# Nanobody replacements against a thiamine biosynthesis protein

Target, thiamine biosynthesis protein from Propionibacterium freudenreichii: MKVIINGEATQVDADTVAALVSQRTGRALAPDGTPADGGRLGLAVALNDEVVLRRNWHATPLTEGATIEIVTATQGG

Starting nanobody, numbered sequentially along the chain: QVQLQESGGGLVQAGGSLKLSCTASGLTASIGLMGWFRQIARKKREFVASILIFSGSTNYLDSVKGRFIISRDDAKNTLYLQMNSLKPEDTAVYYCAAWAVYDSEDDYSIYKYWGQGTQVTVSS

The two are predicted to dock like this:
Amino acid sequence: MKVIINGEATQVDADTVAALVSQRTGRALAPDGTPADGGRLGLAVALNDEVVLRRNWHATPLTEGATIEIVTATQGG
Amino acid sequence: QVQLQESGGGLVQAGGSLKLSCTASGLTASIGLMGWFRQIARKKREFVASILIFSGSTNYLDSVKGRFIISRDDAKNTLYLQMNSLKPEDTAVYYCAAWAVYDSEDDYSIYKYWGQGTQVTVSS
Repeated sequence: MKVIINGEATQVDADTVAALVSQRTGRALAPDGTPADGGRLGLAVALNDEVVLRRNWHATPLTEGATIEIVTATQGG
Repeated sequence: QVQLQESGGGLVQAGGSLKLSCTASGLTASIGLMGWFRQIARKKREFVASILIFSGSTNYLDSVKGRFIISRDDAKNTLYLQMNSLKPEDTAVYYCAAWAVYDSEDDYSIYKYWGQGTQVTVSS
């Protein structure tokens, strides 16, 4: 599937926002989007200019040509 | 709110160079991603380059790779686009964009802001 991530056209092997985030971070996610290994992701996601809350990532499908912003929110204190 | 102001546009001969600037003001501490877009007459606004503020990771439109360089001066809250080897097809209004991330209880919200644009004209 081809999507646009932070402005870059990207071929992804993911069908949900959760799968995409898991692949890009290398972290397994619980159904509510929290990392299974503990801690915080520090990421915000928008899909087609609409915020996708972490708890909704698993239920939010990706579509061909979607625009996605994945933005780090935590600056590491 | 975030305000963005572009500068550095102008008229340049093909093969020449320009450096665009975009100064961010307002609630800038929340900005996590910035980028440049351009609009050629009667076409949709086109992605040109982006930079993730905290990692410094960059992305470019394929047709500008190797010619354009995005960078940022954190101390000045200023985004730059160095445009080299300019071609007439690079003629466009260039817009700065910023994505601000805000903490919302258990999650984060993203808002996108635009500058007003700066004209770049490349003559043959």

All structures and binding outcomes here are computed predictions, not measurements.

## 1. Leu33Phe/Phe54Thr

The Leu33Phe/Phe54Thr mutant is predicted to bind more weakly than the starting design, which remains the running best. Neither has a reliable pose, so contacts cannot explain these CDR1 and CDR2 replacements.

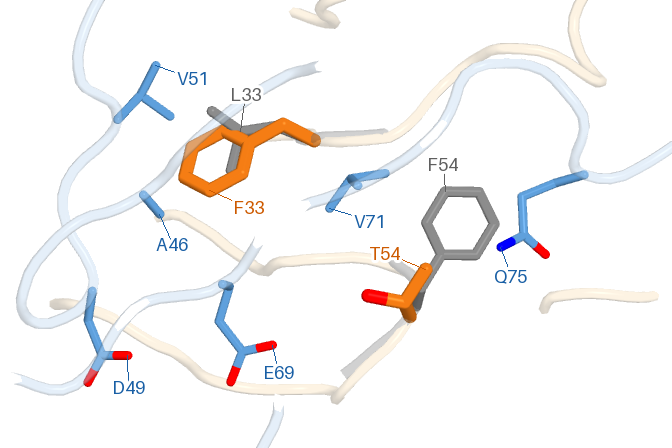
Leu33Phe/Phe54Thr near target Val51, Glu69 and Val71, with the old binder overlaid on the new pose (old side chains gray, new orange, target residues blue). These views use one predicted model apiece and draw its polar contacts as dashes; the text goes by what most predictions agree on, which may be fewer bonds.

## 2. Leu33Arg/Ser109Thr

Incorporating Leu33Arg/Ser109Thr is expected to boost affinity, giving a new running best. A defined pose emerges, in which binder Arg33 hydrogen-bonds to the backbone of target Asn6 and lies against Val71. Thr109 in CDR3 only grazes target Ala44, Val51 and Leu53. Arginine's long, polar side chain may suit this site, although neither replacement is isolated.

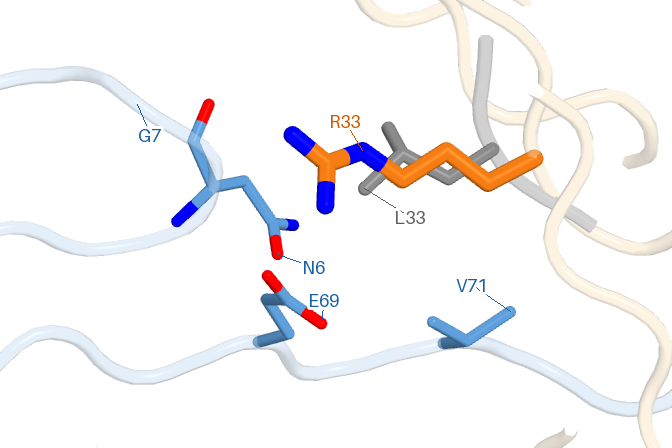
Leu33Arg with target Asn6, Gly7, Glu69 and Val71.

## 3. Asp106Arg/Asp107Ser

Asp106Arg/Asp107Ser binds far more weakly in the model and is dropped. Both CDR3 aspartates previously hydrogen-bonded to target Arg54, and the mutant has no dependable pose. Removing negative charge and adding positive charge beside this arginine-bearing helix is probably unfavorable.

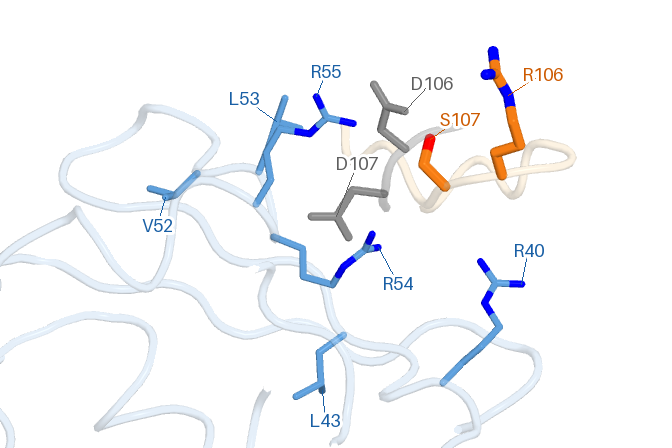
Asp106Arg/Asp107Ser overlaid on the earlier pose, near target Leu53, Arg54 and Arg55.

## 4. Phe54Leu/Ser104Tyr

The Phe54Leu/Ser104Tyr mutant is a much stronger predicted binder and becomes the running best. Binder Tyr104 rests against target Leu53, where serine made no stable contact, plausibly covering nonpolar surface. Leu54, like phenylalanine, only brushes target Thr72. Binder Ala29 gains contact with target Gly76, while Asp103 loses its salt bridge to target Arg40. Either replacement could drive the gain.

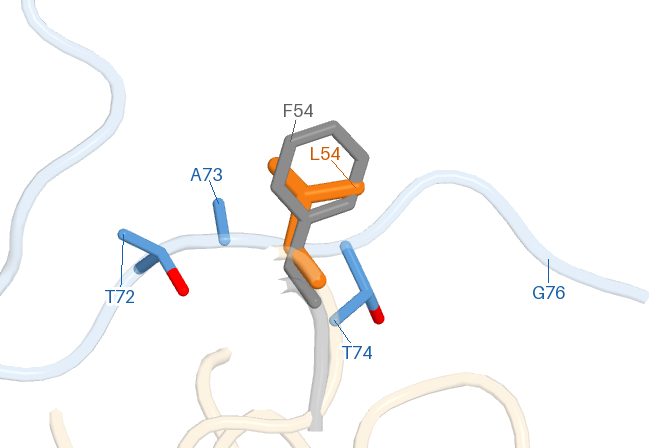
Phe54Leu with target Thr72, Ala73, Thr74 and Gly76.

## 5. Asn59Val/Val101Ile/Asp103Glu

Incorporating Asn59Val/Val101Ile/Asp103Glu sharply reduces predicted affinity, so the running best stands. Valine at CDR2 position 59 cannot keep asparagine's hydrogen bond to target Glu8, and binder Ala29 and Tyr104 lose their contacts. These losses apparently outweigh Ile101 reaching target Leu43 and Thr72, and Glu103 pairing with target Arg40.

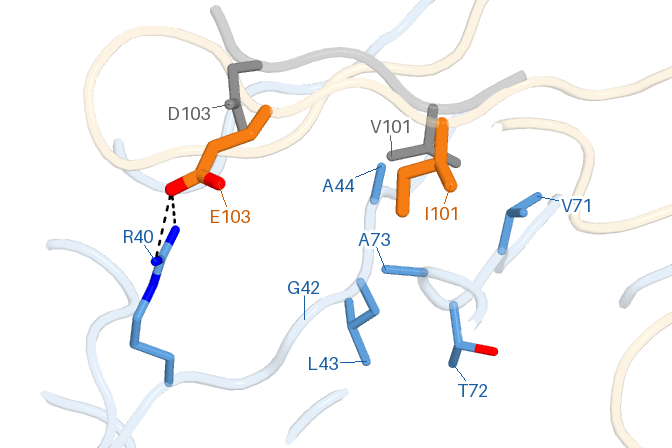
Val101Ile and Asp103Glu with target Arg40, Leu43, Ala44 and Val71.

## 6. Asn59Val/Val101Ile

Asn59Val/Val101Ile also binds far more weakly in the model and is discarded. The pose becomes uncertain, leaving no support for binder 59 bonding to target Glu8 or binder 101 contacting target Ala44, Val71 and Ala73. The previous decline therefore does not require Asp103Glu.

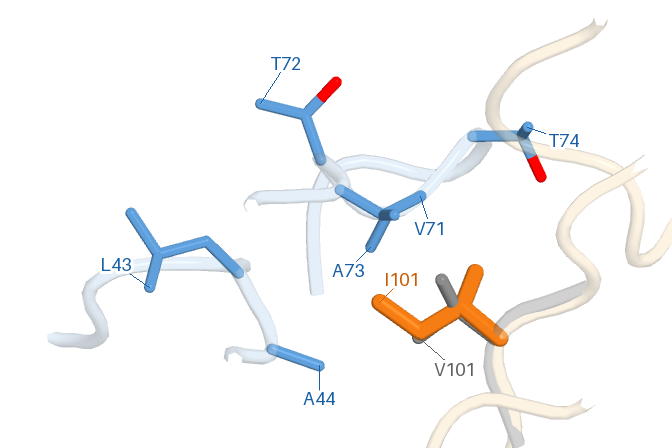
Val101Ile with target Ala44, Val71 and Ala73.

## 7. Val101Ile/Asp103Glu

The Val101Ile/Asp103Glu mutant is a weaker predicted binder and is not kept. Ile101 retains valine's contacts and Glu103 merely skims target Arg40, while binder Asp107 loses a salt bridge to target Arg54. The decline is milder than in mutant 5, suggesting that Asn59Val is costly in this background.

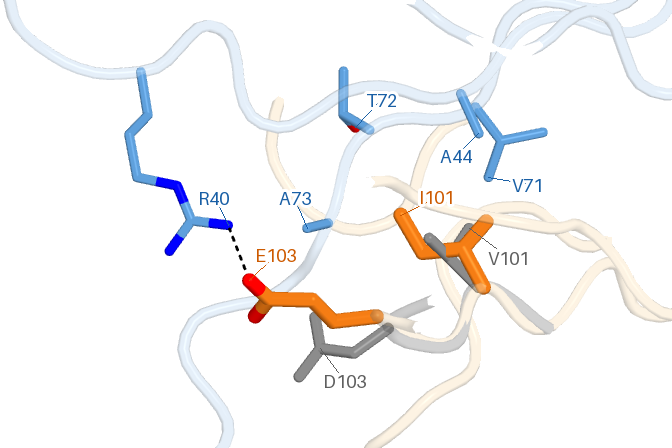
Val101Ile/Asp103Glu with target Arg40, Ala44, Val71 and Ala73.

## 8. Val101Arg/Tyr108Gly/Thr109Phe

Incorporating Val101Arg/Tyr108Gly/Thr109Phe is expected to reduce affinity greatly, and the running best stays. Binder Val101 and Tyr108 previously covered the nonpolar patch around target Ala44 and Ala73. Introducing a charge, deleting a ring and enlarging position 109 could each explain why no clear pose remains.

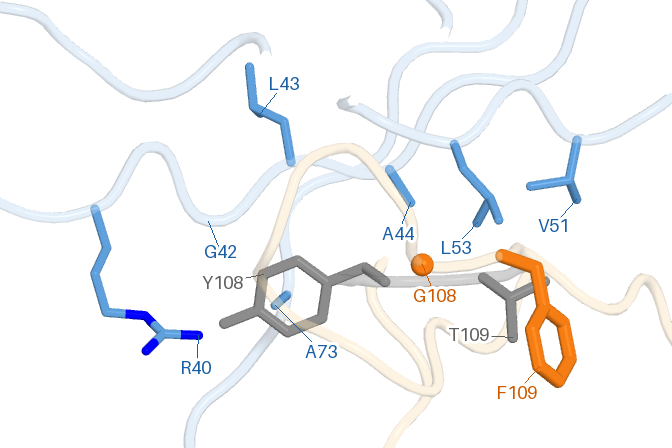
Tyr108Gly and Thr109Phe overlaid on the earlier pose, near target Leu43, Ala44, Val51 and Ala73.

## 9. Leu52Asp/Val101Ile

Leu52Asp/Val101Ile binds about as strongly as the running best in the model and is not adopted. Asp52 keeps only leucine's slight contact with target Thr72, and Ile101 extends to target Leu43. Binder Asp103 and Asp106 gain salt bridges to target Arg40 and Arg54, but Arg33 loses its hydrogen bond. These shifts may cancel.

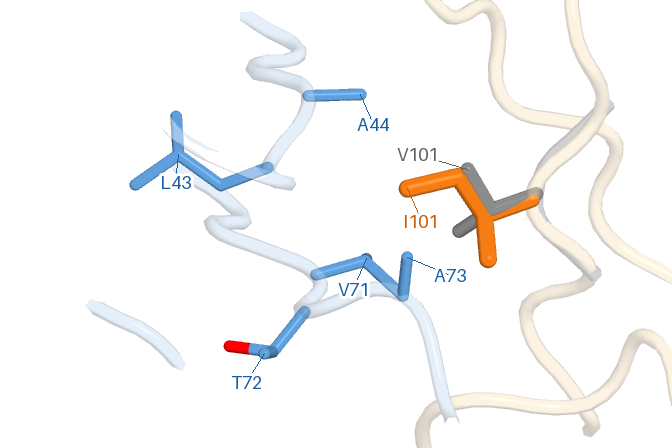
Val101Ile with target Leu43, Ala44, Val71, Thr72 and Ala73.

## 10. Leu52Phe/Asn59Glu/Tyr108Asp

The Leu52Phe/Asn59Glu/Tyr108Asp mutant is a far weaker predicted binder, lacks a settled pose and is dropped. Binder Glu59 could repel target Glu8, Asp108 replaces the ring that covered target Leu43 and Ala44, and Phe52 adds bulk. Their effects cannot be separated.

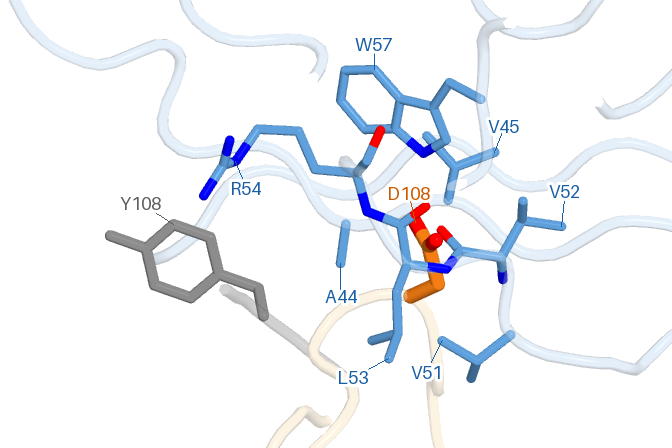
Tyr108Asp overlaid on the earlier pose, near target Ala44, Val51, Leu53 and Arg54.

## 11. Leu54Ile/Thr109Ser

Incorporating Leu54Ile/Thr109Ser lowers predicted affinity, leaving the running best unchanged. Binder Ile54 settles against target Thr74, but the smaller Ser109 no longer reaches target Ala44. Binder Asp107 again loses its salt bridge to target Arg54, which may matter more than these conservative replacements' own contacts.

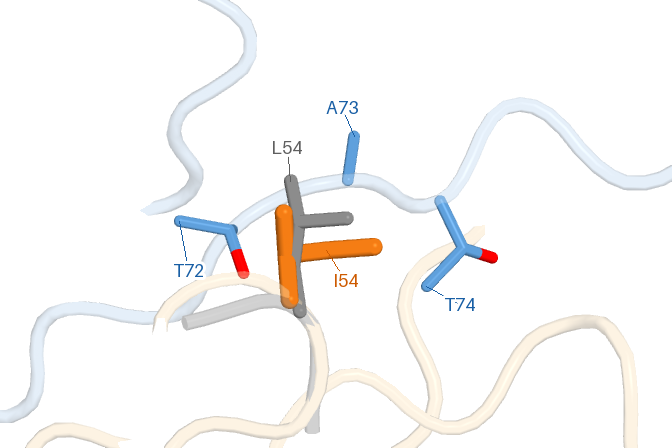
Leu54Ile with target Thr72, Ala73 and Thr74.

## 12. Ser50Tyr/Val101Ala

Ser50Tyr/Val101Ala binds far more weakly in the model, cannot be placed reliably and is discarded. Alanine may underfill the space binder Val101 occupied against target Ala44, Val71 and Ala73. In CDR2, tyrosine could crowd target Asn6, which Ser50 only grazed.

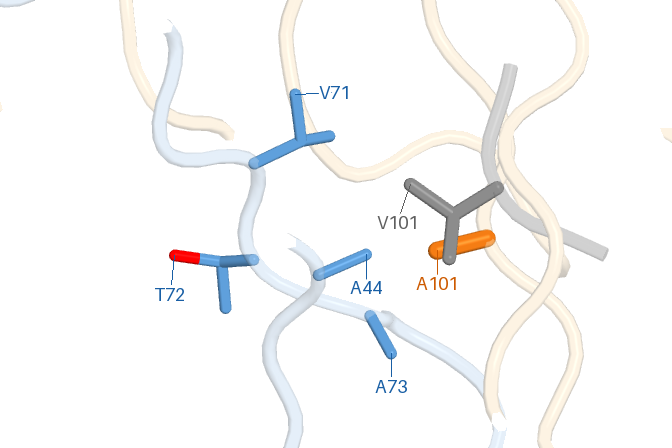
Val101Ala with target Ala44, Val71 and Ala73.

## 13. Ser30Thr/Gly32Gln/Asn59Asp

The Ser30Thr/Gly32Gln/Asn59Asp mutant is a much weaker predicted binder with an unresolved pose, and is not kept. CDR1 residues Ser30 and Gly32 lay close to target Thr74, where larger side chains may not fit. Binder Asp59 also substitutes a like charge for the hydrogen-bond donor facing target Glu8.

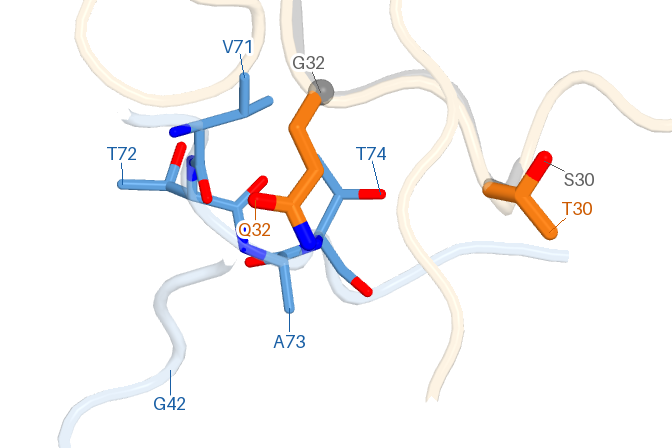
Ser30Thr and Gly32Gln overlaid on the earlier pose, near target Val71, Thr72 and Thr74.

## 14. Leu52Asp/Asp103Glu/Tyr111Glu

Incorporating Leu52Asp/Asp103Glu/Tyr111Glu is expected to boost affinity, and this mutant becomes the running best. Its own contacts do not explain why: Asp52 only brushes target Thr72, and neither CDR3 glutamate makes a stable contact. Binder Asn59 gains a hydrogen bond to the backbone of target Asn6 as Arg33 loses one, and Thr109 closes on target Val51.

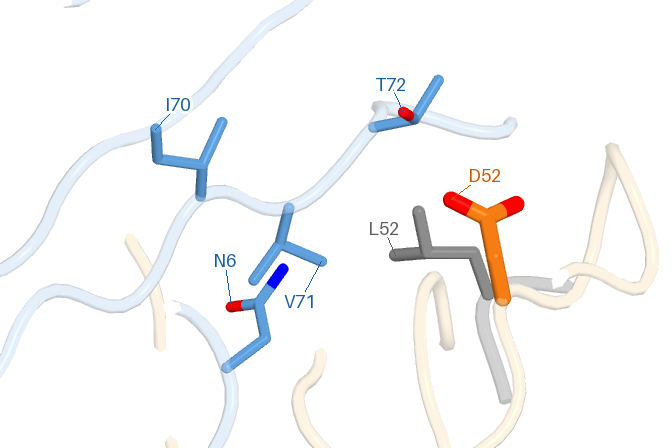
Leu52Asp with target Asn6, Ile70, Val71 and Thr72.

## 15. Asn59Val/Tyr102Leu

Asn59Val/Tyr102Leu binds about as strongly as the running best in the model and is not adopted. Binder Val59 gives up the hydrogen bond to target Asn6 but stays against Glu8, while CDR3 position 102 has no lasting contact either way. The cost of valine may therefore depend on the surrounding sequence.

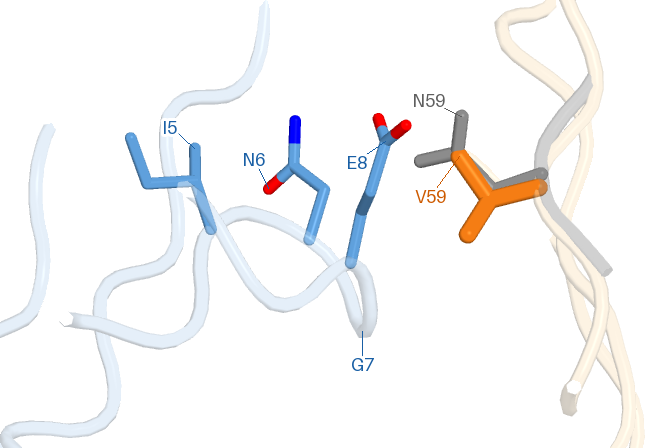
Asn59Val with target Asn6, Gly7 and Glu8.

## 16. Asn59His/Asp106Tyr

The Asn59His/Asp106Tyr mutant is a far weaker predicted binder, has no trustworthy pose and is dropped. Binder Asn59 previously bonded to target Asn6, and Asp106 to target Arg54. Rings may fit these polar sites poorly, and tyrosine removes a charge complementary to the arginine.

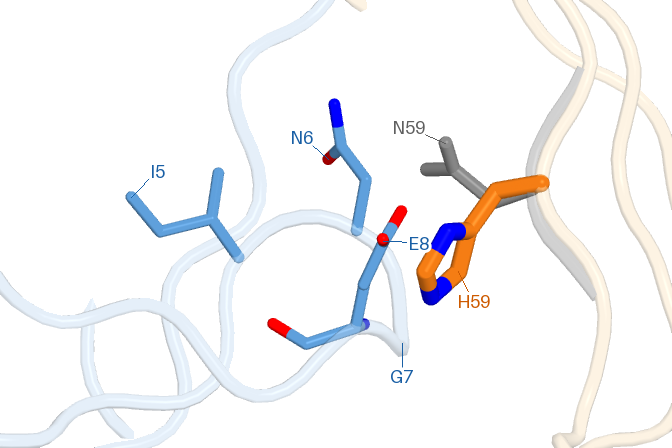
Asn59His overlaid on the earlier pose, near target Asn6, Gly7 and Glu8.

## 17. Asp52Tyr/Tyr108Glu

Incorporating Asp52Tyr/Tyr108Glu sharply reduces predicted affinity and leaves the pose uncertain, so the running best stands. Glutamate seems a poor substitute for binder Tyr108 against target Gly42, Leu43, Ala44 and Ala73. As in mutant 10, however, a ring at binder position 52 may share responsibility.

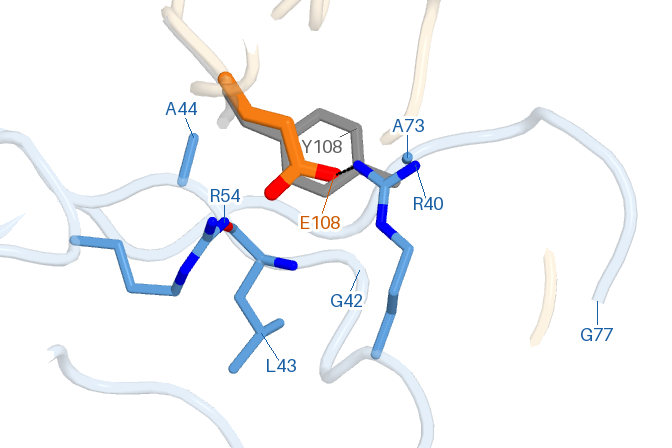
Tyr108Glu with target Gly42, Leu43, Ala44 and Ala73.

## 18. Asn59Lys/Trp99Arg

Asn59Lys/Trp99Arg binds far more weakly in the model and is discarded, although binder Lys59 and Arg99 form salt bridges with target Glu8 and Glu69. Asparagine's hydrogen bond to target Asn6 and tryptophan's to Glu69 disappear, as does binder Thr109's contact with target Val51. Flexible charged side chains may compensate poorly for these bonds and the broad CDR3 indole ring.

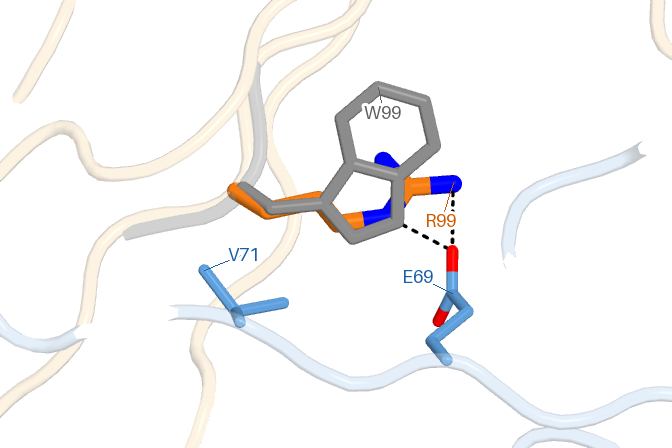
Trp99Arg with target Glu69 and Val71.

## 19. Ser30Asn/Asp107Ile

The Ser30Asn/Asp107Ile mutant is a weaker predicted binder and is not kept. Binder Asn30, like serine, only skims target Thr74 and Gln75. Ile107 loses aspartate's hydrogen bond to the backbone of target Arg54 and its close fit against Leu53, probably the more important change.

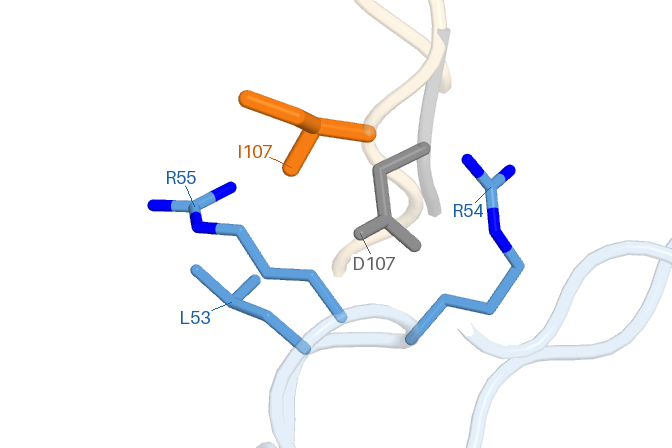
Asp107Ile with target Leu53, Arg54 and Arg55.

## Final design and target preferences

The best design overall is mutant 14: QVQLQESGGGLVQAGGSLKLSCTASGLTASIGRMGWFRQIARKKREFVASIDILSGSTNYLDSVKGRFIISRDDAKNTLYLQMNSLKPEDTAVYYCAAWAVYEYEDDYTIEKYWGQGTQVTVSS

It carries Leu33Arg/Leu52Asp/Phe54Leu/Asp103Glu/Ser104Tyr/Ser109Thr/Tyr111Glu and is predicted to bind far better than the start, with moderate confidence in the interface.

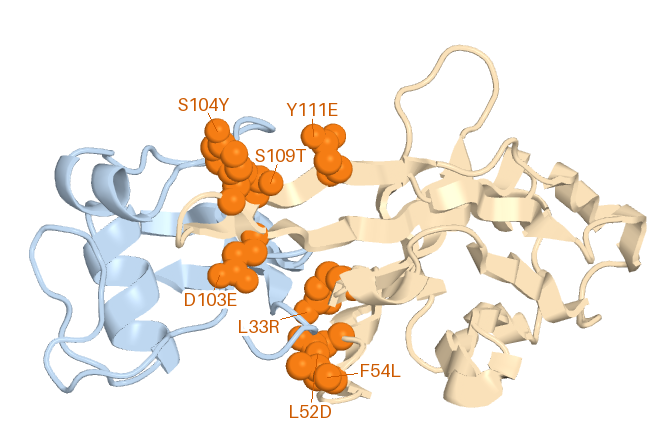
The final complex, with the target pale blue, the binder pale orange and side chains differing from the start as orange spheres.

The predictions favor an interface carried mainly by CDR3, though every preference is inferred from combined replacements. Binder Val101, Tyr108 and Ile110 cover the nonpolar surface around target Ala44, Val71 and Ala73, suggesting a medium branched side chain at 101 and an aromatic ring at 108. Binder Trp99 supplies a ring against target Val71 and a hydrogen bond to Glu69, while acidic Asp106 and Asp107 suit target Arg54. At the target's Asn6–Glu8 segment, binder Arg33 and a neutral Asn59 are favored, with valine at 59 tolerated in only one combination.

The predictions disfavor mutants with charge at binder positions 59, 99, 101 or 108, rings at 50 or 52, larger residues at 30 and 32, or loss of either aspartate facing target Arg54. New salt bridges alone do not ensure better predicted binding.